The target is HPt domain-containing protein from Sphingobacterium, and the sequence shown may be just one domain of it.

Target sequence: MIYQIIKPEIIQSAMMNNVEMIKQFLELYLLHTPLDFEKLTQAVSKKNKVDIAHYAHHIKPTMEYIGASEMRINFQELETLAKSDVLVEELEDTFTTIGKQFDLLMTELQSYLESLP

Starting antibody, heavy and light variable domains: VH: QVQLQESGPGLVKPSETLSVTCTVSGGSSSRGFYLLGWIRQPPGKGLEWIGSIYNNGSTNYNPSLKSRVTISVDTSKNQFSLKLSSVTAADTAVYYCARGGGIDFYGKDLGIGGYFAHWGQGTLVTVSS VL: DIQMTQSPSTLSASVGDSVTITCRASQSVSNFLAWYQQKPGKAPKLLIYKASTLQSGVPSRFSGSGSGTEFTLTISSLQPDDFATYYCQQSFSSSLTFGQGTKLEIK

Predicted complex (target, then binder):
Amino acid sequence: MIYQIIKPEIIQSAMMNNVEMIKQFLELYLLHTPLDFEKLTQAVSKKNKVDIAHYAHHIKPTMEYIGASEMRINFQELETLAKSDVLVEELEDTFTTIGKQFDLLMTELQSYLESLP
Amino acid sequence: QVQLQESGPGLVKPSETLSVTCTVSGGSSSRGFYLLGWIRQPPGKGLEWIGSIYNNGSTNYNPSLKSRVTISVDTSKNQFSLKLSSVTAADTAVYYCARGGGIDFYGKDLGIGGYFAHWGQGTLVTVSS
Amino acid sequence: DIQMTQSPSTLSASVGDSVTITCRASQSVSNFLAWYQQKPGKAPKLLIYKASTLQSGVPSRFSGSGSGTEFTLTISSLQPDDFATYYCQQSFSSSLTFGQGTKLEIK
Repeated sequence: MIYQIIKPEIIQSAMMNNVEMIKQFLELYLLHTPLDFEKLTQAVSKKNKVDIAHYAHHIKPTMEYIGASEMRINFQELETLAKSDVLVEELEDTFTTIGKQFDLLMTELQSYLESLP
Repeated sequence: QVQLQESGPGLVKPSETLSVTCTVSGGSSSRGFYLLGWIRQPPGKGLEWIGSIYNNGSTNYNPSLKSRVTISVDTSKNQFSLKLSSVTAADTAVYYCARGGGIDFYGKDLGIGGYFAHWGQGTLVTVSS
Repeated sequence: DIQMTQSPSTLSASVGDSVTITCRASQSVSNFLAWYQQKPGKAPKLLIYKASTLQSGVPSRFSGSGSGTEFTLTISSLQPDDFATYYCQQSFSSSLTFGQGTKLEIK
């Protein structure tokens, strides 16, 4: 399987190649991360820049453990824009990109989890 | 706060088995995820990783020691054991246990990364006739 | 096994100096690189993980950089408490390895 968002080699290294720990981590990720992404989505909808920065900052570190380097960069950009003087409308393109990446990410994580013995 | 305490024999004769126990206290890993590592340091020398064990019993061993090492866990006592067989003077070292960390998942340290954030004080084991 | 090579082996410096310690991996370890400080008779203390993330409670004069095969630990404005031995460690492979150590001594 060729993945666009995740890097299985990074996930494997983070868990010292322990398949059972990889499975448990993926299940945890799939359970919690959509909930926090929904909070970010609501913060954007309500034009709440403080909450946008907070949830972008909160989700961003998890991208490193799954090899999602481009997503991490985009979450950092979103956080930076939310902390600046720009209007929420100025960060909408970045958020739209993240949203598409997030949908693909969830599909890839589920596919990777199902591929494990 | 997670606390680790090694206990061991102090002195072991050549060809015998070195045994060290690590008792883990404190800590609040609510998901039961963690990695415990064994690291040793010969006097005046550097650090050498011996092996690691997840709380589910899965192990990884240093290939140069693998034929002589057994790491085990007794989760009912929060105790981890290191056994190193057929010891020689080269096995004289301070033996440390350490808990993994450095995987931050939504503000929680899962303790499953190979970055050892919490260390015991170490116990010296001397191999001598 | 991934070999980790530190340089220099020994470094002399004065309080107030800035110093840099390097760590080179025999193959890419991505950002799975940690730095430890160890004082005589004490256990190692984690300073930096993921190549550049500062551990809680570690002073900001410590910083790490690098990825892949080359990494640096920088200590700015050295304090007396910073004279110790420093180790790098990779956790990319299932066989963890440490560098041989760098002793930072007072000049």

Every structure and every effect described here is computed by a structure prediction model, and none has been confirmed by experiment. Residues are numbered sequentially along each chain.

Would ordering heavy Ser58→Asn plus heavy Tyr106→Trp give me a better binder than I have now? No, a worse binder is predicted. Ser58 is in the second heavy CDR loop and Tyr106 in the third. Asn is a larger polar side chain than Ser, while Trp is bulkier than Tyr and has no hydroxyl. The model can't place either the parent or the mutant on the target with confidence, so the contacts can't say why the ranking falls, or which edit is to blame. The starting design remains the parent.

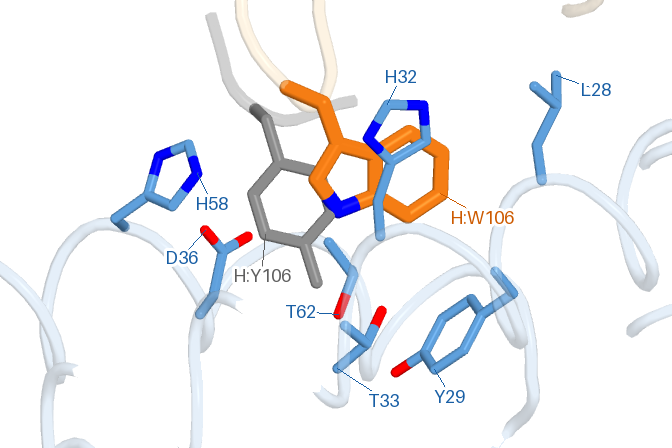
Heavy Tyr106→Trp, with the old side chain in gray, the new one in orange and target residues Leu28, Tyr29, His32, Thr33, Asp36, His58 and Thr62 in blue. Throughout, dashed lines are the polar contacts of just the one model drawn; the text follows the consensus of the predictions, so the two can differ.

Kindly let me know what you would expect heavy Phe33→Met plus light Phe32→Tyr to do to the strength of binding, if anything. Probably weaken it, according to the prediction. These residues sit in the first CDR loop of each chain. Met keeps position 33 nonpolar but gives up the aromatic ring. Tyr keeps the ring at light 32 and adds a hydroxyl. Neither parent nor mutant has a dependable pose, so there is no before and after to compare, and the two edits can't be separated. The parent is unchanged.

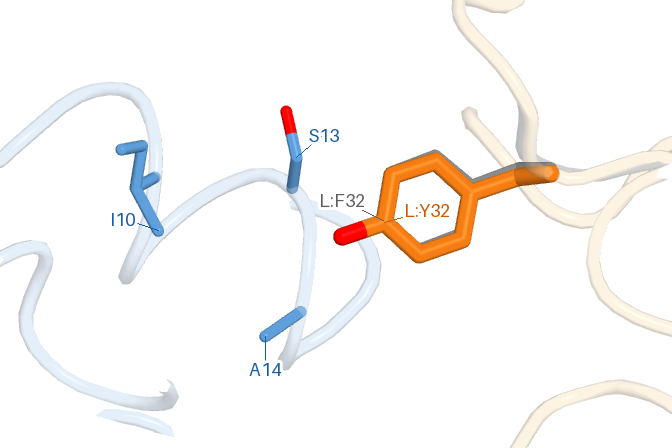
Light Phe32→Tyr, with the old binder laid onto the new pose, near target residues Ile10, Ser13 and Ala14.

Might the heavy Phe105→Ile plus light Phe32→His variant be expected to bind the target more poorly? Yes, poorer binding is predicted. Phe105 is in the third heavy CDR loop, and light Phe32 is in the first light one. Ile is greasy but not aromatic, and His is aromatic but much more polar than Phe. Both edits therefore give up some of what Phe offers, which may be part of the story. With no trustworthy pose on either side of the comparison, that is only a guess. Both Phe residues stay in the parent.

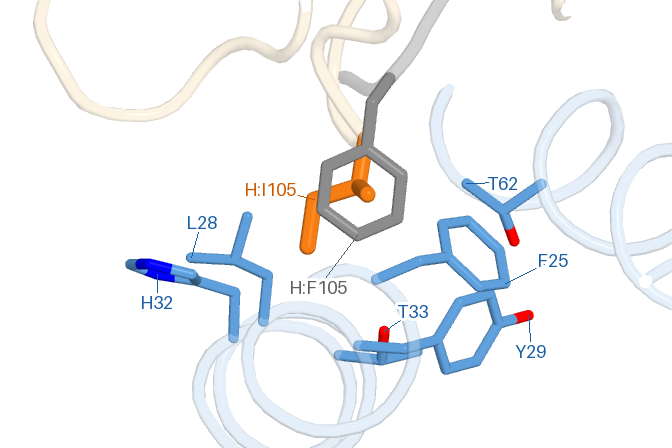
Heavy Phe105→Ile, with target residues Phe25, Leu28, Tyr29, His32, Thr33 and Thr62.

Would heavy Asp104→Thr plus heavy Gly107→Arg help or hurt the interaction with the target? Hurt, the model predicts. Both positions are in the third heavy CDR loop. The first edit removes a negative charge, and the second puts a long, positively charged side chain where there was none. That is a large change in charge and bulk for one loop, but the uncertain poses show no contact gained or lost that would account for the result. The parent carries on without either edit.

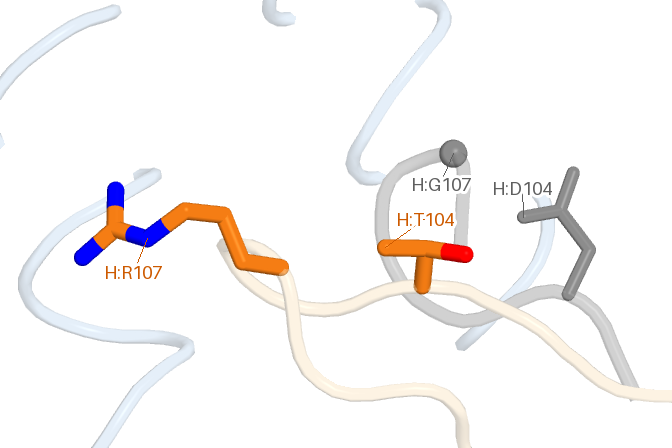
Heavy Asp104→Thr and heavy Gly107→Arg, with the old binder laid onto the new pose and no target residue close enough to be drawn.

Would ordering heavy Ser58→Asn on its own give me a better binder than I have now? No, a worse one is predicted. This is the second-loop edit from the first mutant, now without its Trp partner, so here the drop belongs to Asn58 alone. It doesn't clear Trp106, which has not been tried by itself. Asn is bulkier than Ser and still polar, but the model has no firm placement for either version, so the cause stays open. Ser58 is kept.

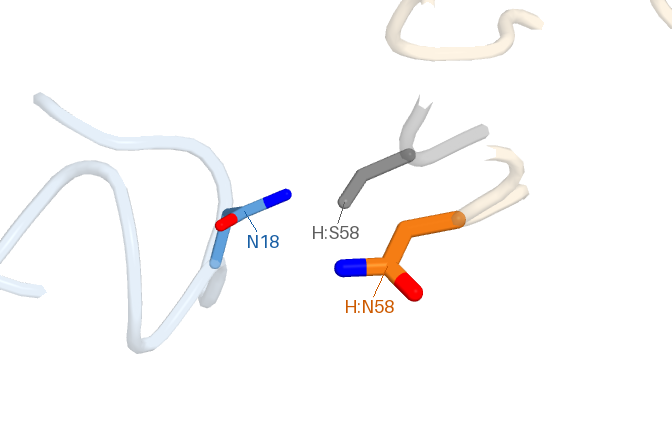
Heavy Ser58→Asn, with target residue Asn18.

Kindly let me know what you would expect heavy Tyr54→Phe plus heavy Leu110→Tyr to do to the strength of binding. Probably strengthen it, by the model's reckoning. The parent has no confident pose, but this mutant does. Phe54, in the second heavy loop, rests against the target's Met16, Asn18 and Met21. Tyr110, in the third, touches Met21, Phe25 and Leu28 and hydrogen-bonds to Gln24. A likely reason is that a plain aromatic ring suits the methionines, while Tyr110 offers both a ring and a polar group to a mixed patch. The edits came together, so neither can claim the gain. Both are carried forward in the new parent.

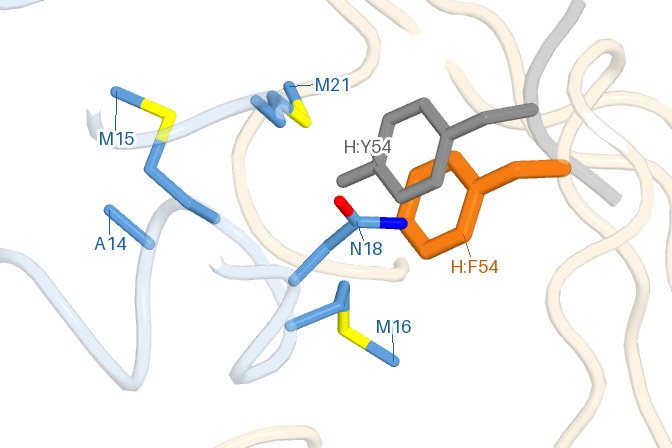
Heavy Tyr54→Phe, with target residues Ala14, Met15, Met16, Asn18 and Met21.

Might the heavy Asn60→Gln plus heavy Gly114→Leu variant be expected to bind the target more poorly? Yes, much poorer binding is predicted. In the parent, Asn60 in the second heavy loop and Gly114 in the third each make only slight contact with the target's Met16. In the mutant, the confident pose is gone. Gln is one carbon longer than Asn, and Leu puts a bulky side chain where Gly has none, so crowding is a plausible cause, though the pair can't be untangled. The parent keeps Asn60 and Gly114.

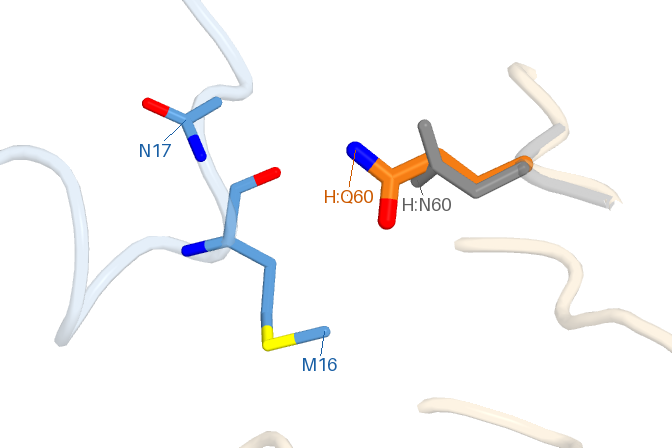
Heavy Asn60→Gln, with the variant laid onto the earlier design's pose, near target residues Met16 and Asn17.

Would heavy Phe33→Ile plus heavy Asn56→Asp help or hurt the interaction with the target? Neither, really; the prediction is about level. Phe33 touches Glu20, Met21 and Gln24 of the target, while Ile33 reaches Met15, Met21, Gln24, Phe25 and Leu28. Asn56 hydrogen-bonds to Glu20, whereas Asp56 bonds to Gln24 and touches Met21, perhaps because two acids would repel each other. Elsewhere, heavy Ser52, Ser58 and Ile103 gain contacts, but heavy Tyr106 loses its hydrogen bond to Thr33, heavy Gly113 its backbone bond with Ala14, and light Phe32 its contact with Ala14. Gains and losses seem to offset each other. The parent is not replaced.

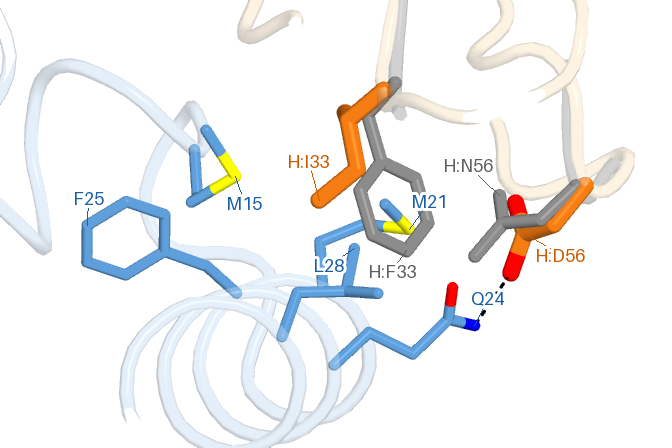
Heavy Phe33→Ile and heavy Asn56→Asp, with the old binder laid onto the new pose, near target residues Met15, Met21, Gln24, Phe25 and Leu28.

Would ordering heavy Phe54→Tyr plus heavy Lys108→Glu give me a better binder than I have now? No, a worse binder is predicted. The first edit restores the starting design's Tyr. In the parent, Phe54 lies against Met16, Asn18 and Met21, and Lys108, in the third heavy loop, touches Leu28. The mutant has no confident pose, so neither contact can be relied on. The added hydroxyl may suit the methionines less well, and Glu108 is still a charged group beside a greasy leucine. The edits' shares can't be divided. Phe54 and Lys108 stay.

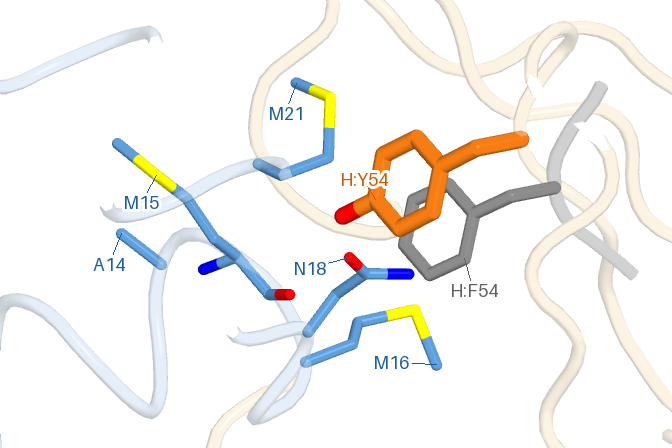
Heavy Phe54→Tyr, with target residues Ala14, Met15, Met16, Asn18 and Met21.

Kindly let me know what you would expect heavy Phe54→Ala plus heavy Tyr106→Phe to do to the strength of binding. Probably weaken it, and by a lot, the model suggests. Phe54 fills space against Met16, Asn18 and Met21, and Ala is too small to replace that ring. Tyr106 sits against His32 and hydrogen-bonds to Thr33 and Asp36. Phe keeps the ring but has no hydroxyl with which to make such bonds. Both losses plausibly matter, and the confident pose disappears, but the pair doesn't show which matters more. The parent stands.

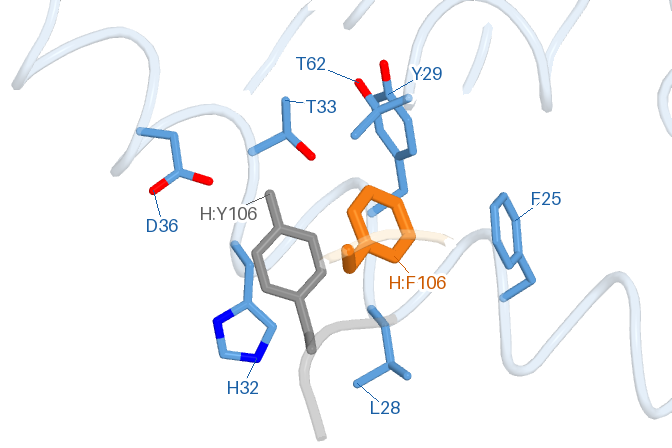
Heavy Tyr106→Phe, with the variant laid onto the earlier design's pose, near target residues Phe25, Leu28, Tyr29, His32, Thr33, Asp36 and Thr62.

Might the heavy Lys108→Tyr variant be expected to bind the target more poorly? No; it is predicted to bind far better. This is a single edit, so the credit is its own. Lys108 touches only Leu28, while Tyr108 lies against both Gln24 and Leu28. An aromatic ring probably suits the leucine better than a charged chain does. Two other contacts appear as well: the heavy Tyr110 side chain hydrogen-bonds to the backbone of Phe25, and light Lys50 meets Glu64. Tyr108 joins Phe54 and Tyr110 in the new parent.

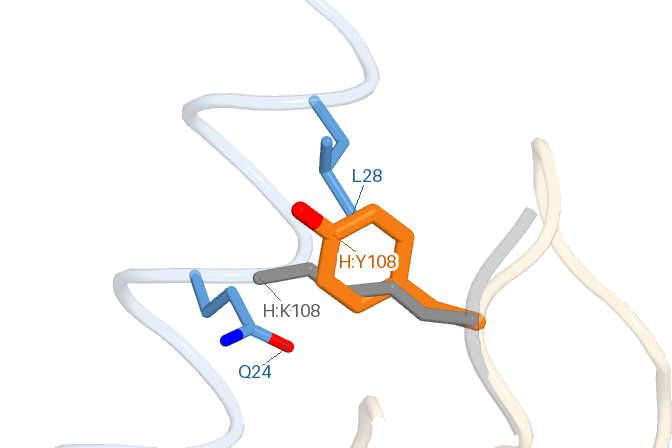
Heavy Lys108→Tyr, with target residues Gln24 and Leu28.

Would heavy Leu35→Ile plus heavy Gly111→Pro help or hurt the interaction with the target? Help, the model predicts. In the first heavy loop, Leu35 touches Met16, and Ile35 does the same. In the third, Gly111 only grazes Ala14 and Met21, whereas Pro111 settles against Met21. The gain comes despite the loss of Tyr106's hydrogen bond to Thr33. Pro's nonpolar ring beside a methionine is the clearest new contact, but the edits were made together, so it can't be given the credit. Ile35 and Pro111 both enter the parent.

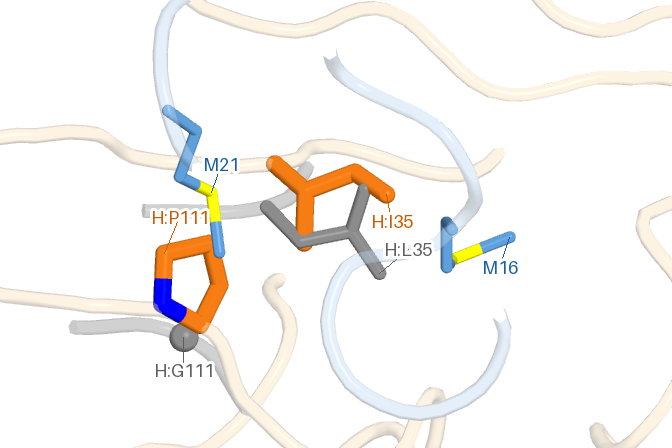
Heavy Gly111→Pro and heavy Leu35→Ile, with target residues Met16 and Met21.

Would ordering light Ser93→Gly give me a better binder than I have now? No, an equivalent binder is predicted. Ser93, in the third light loop, has no lasting contact with the target, so removing its side chain costs little. Gly93 makes a backbone hydrogen bond to the target's Ser13, but the neighboring light Phe92 loses its own backbone bond to that same residue. One bond appears to stand in for the other. The parent keeps Ser93.

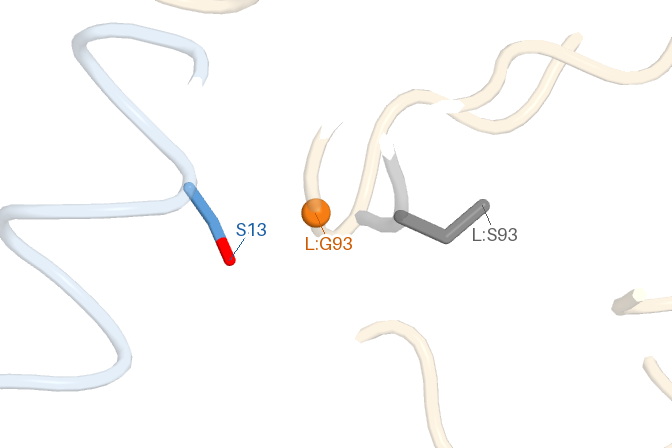
Light Ser93→Gly, with target residue Ser13.

Kindly let me know what you would expect heavy Phe54→Ile plus heavy Pro111→Leu to do to the strength of binding. Probably weaken it greatly, on the model's evidence. Phe54 touches Met16, Asn18 and Met21, but Ile54 holds on to Asn18 alone. Pro111 rests against Met21, and Leu111 finds no lasting contact. Heavy Ser58 gains a hydrogen bond to Asn18, and Tyr106 regains one to Thr33, yet these don't make up the difference. The likely reason is lost nonpolar contact with the methionines, from the two edits combined. The parent is unchanged.

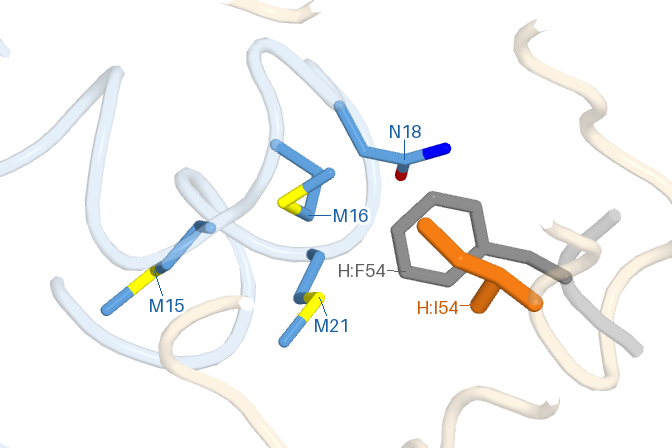
Heavy Phe54→Ile, with target residues Met15, Met16, Asn18 and Met21.

Might the heavy Asn56→Ser plus heavy Pro111→Met variant be expected to bind the target more poorly? Yes, far poorer binding is predicted. Asn56 hydrogen-bonds to Asn18 and Glu20, while the shorter Ser56 only brushes Met21 and Gln24. Met111, though nonpolar, loses Pro111's contact with Met21. Tyr108 also lets go of Gln24. New contacts from Ser58 to Asn18 and from heavy Ile112 to Ala14 don't compensate. Lost hydrogen bonds and lost nonpolar contact probably both count, in shares that can't be told apart. The parent keeps Asn56 and Pro111.

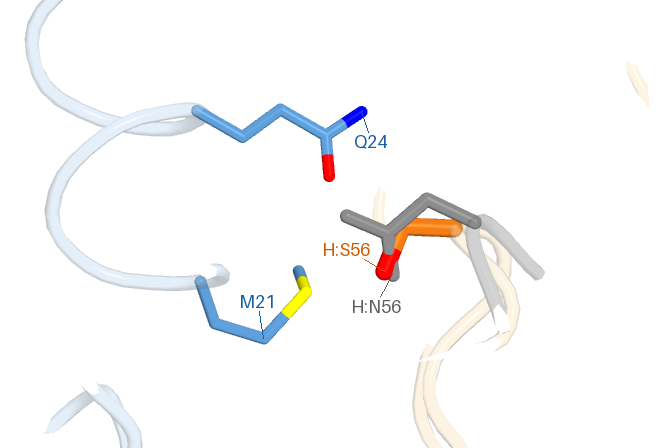
Heavy Asn56→Ser, with the old binder laid onto the new pose, near target residues Met21 and Gln24.

The best design overall is therefore the parent with heavy Ile35, Phe54, Tyr108, Tyr110 and Pro111. It is predicted to bind far better than the starting antibody, with a confident interface.

Final antibody, heavy and light variable domains: VH: QVQLQESGPGLVKPSETLSVTCTVSGGSSSRGFYILGWIRQPPGKGLEWIGSIFNNGSTNYNPSLKSRVTISVDTSKNQFSLKLSSVTAADTAVYYCARGGGIDFYGYDYPIGGYFAHWGQGTLVTVSS VL: DIQMTQSPSTLSASVGDSVTITCRASQSVSNFLAWYQQKPGKAPKLLIYKASTLQSGVPSRFSGSGSGTEFTLTISSLQPDDFATYYCQQSFSSSLTFGQGTKLEIK

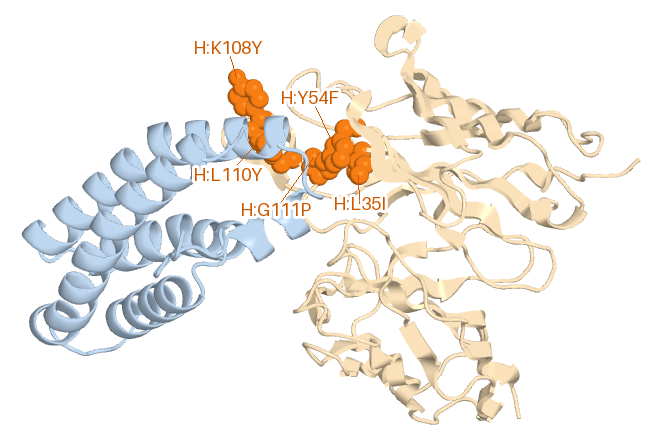
The whole final complex, with the target in pale blue, the binder in pale orange and the side chains that differ from the start as orange spheres.

What does this target want from a binder? The predictions favor a mostly nonpolar, aromatic heavy chain surface with a few well-placed polar groups, set against the target's helices and the loop at Met16 to Asn18.

Heavy 54 seems to want Phe, which covers Met16, Asn18 and Met21. Tyr, Ala and Ile all rank lower there, though each was tried alongside another edit. Heavy 108 has the cleanest lesson: Tyr alone far outranks Lys beside Gln24 and Leu28, and Glu does poorly in a pair. Tyr110 complements it with a ring against Met21, Phe25 and Leu28 and hydrogen bonds to Gln24 and the backbone of Phe25. Pro111 looks better against Met21 than Leu or Met, again judged only from paired edits.

Polar groups earn their place where they have a partner. Tyr106 reaches Asp36, and neither Trp nor Phe does well in its place, although both came with a second edit. Asn56 bonds to Asn18 and Glu20; Ser looks too short, while Asp came out level when paired with Ile33. Heavy 33 accepts Phe or, in that same pair, Ile. Heavy 58 is best left as Ser, since Asn ranks lower even alone.

The light chain plays a supporting part. Phe32 sits against Ile10, Ser13 and Ala14, and swaps to the more polar Tyr or His ranked lower in pairs. Lys50 forms a salt bridge with Glu64, and Phe92 bonds to Ser13 through its backbone. Position 93 tolerates Gly.

The things to avoid, on these predictions, are shrinking the ring at heavy 54, placing a charge against Leu28, removing the hydroxyl at heavy 106, and adding bulk at heavy 114, where Leu was part of a much weaker pair.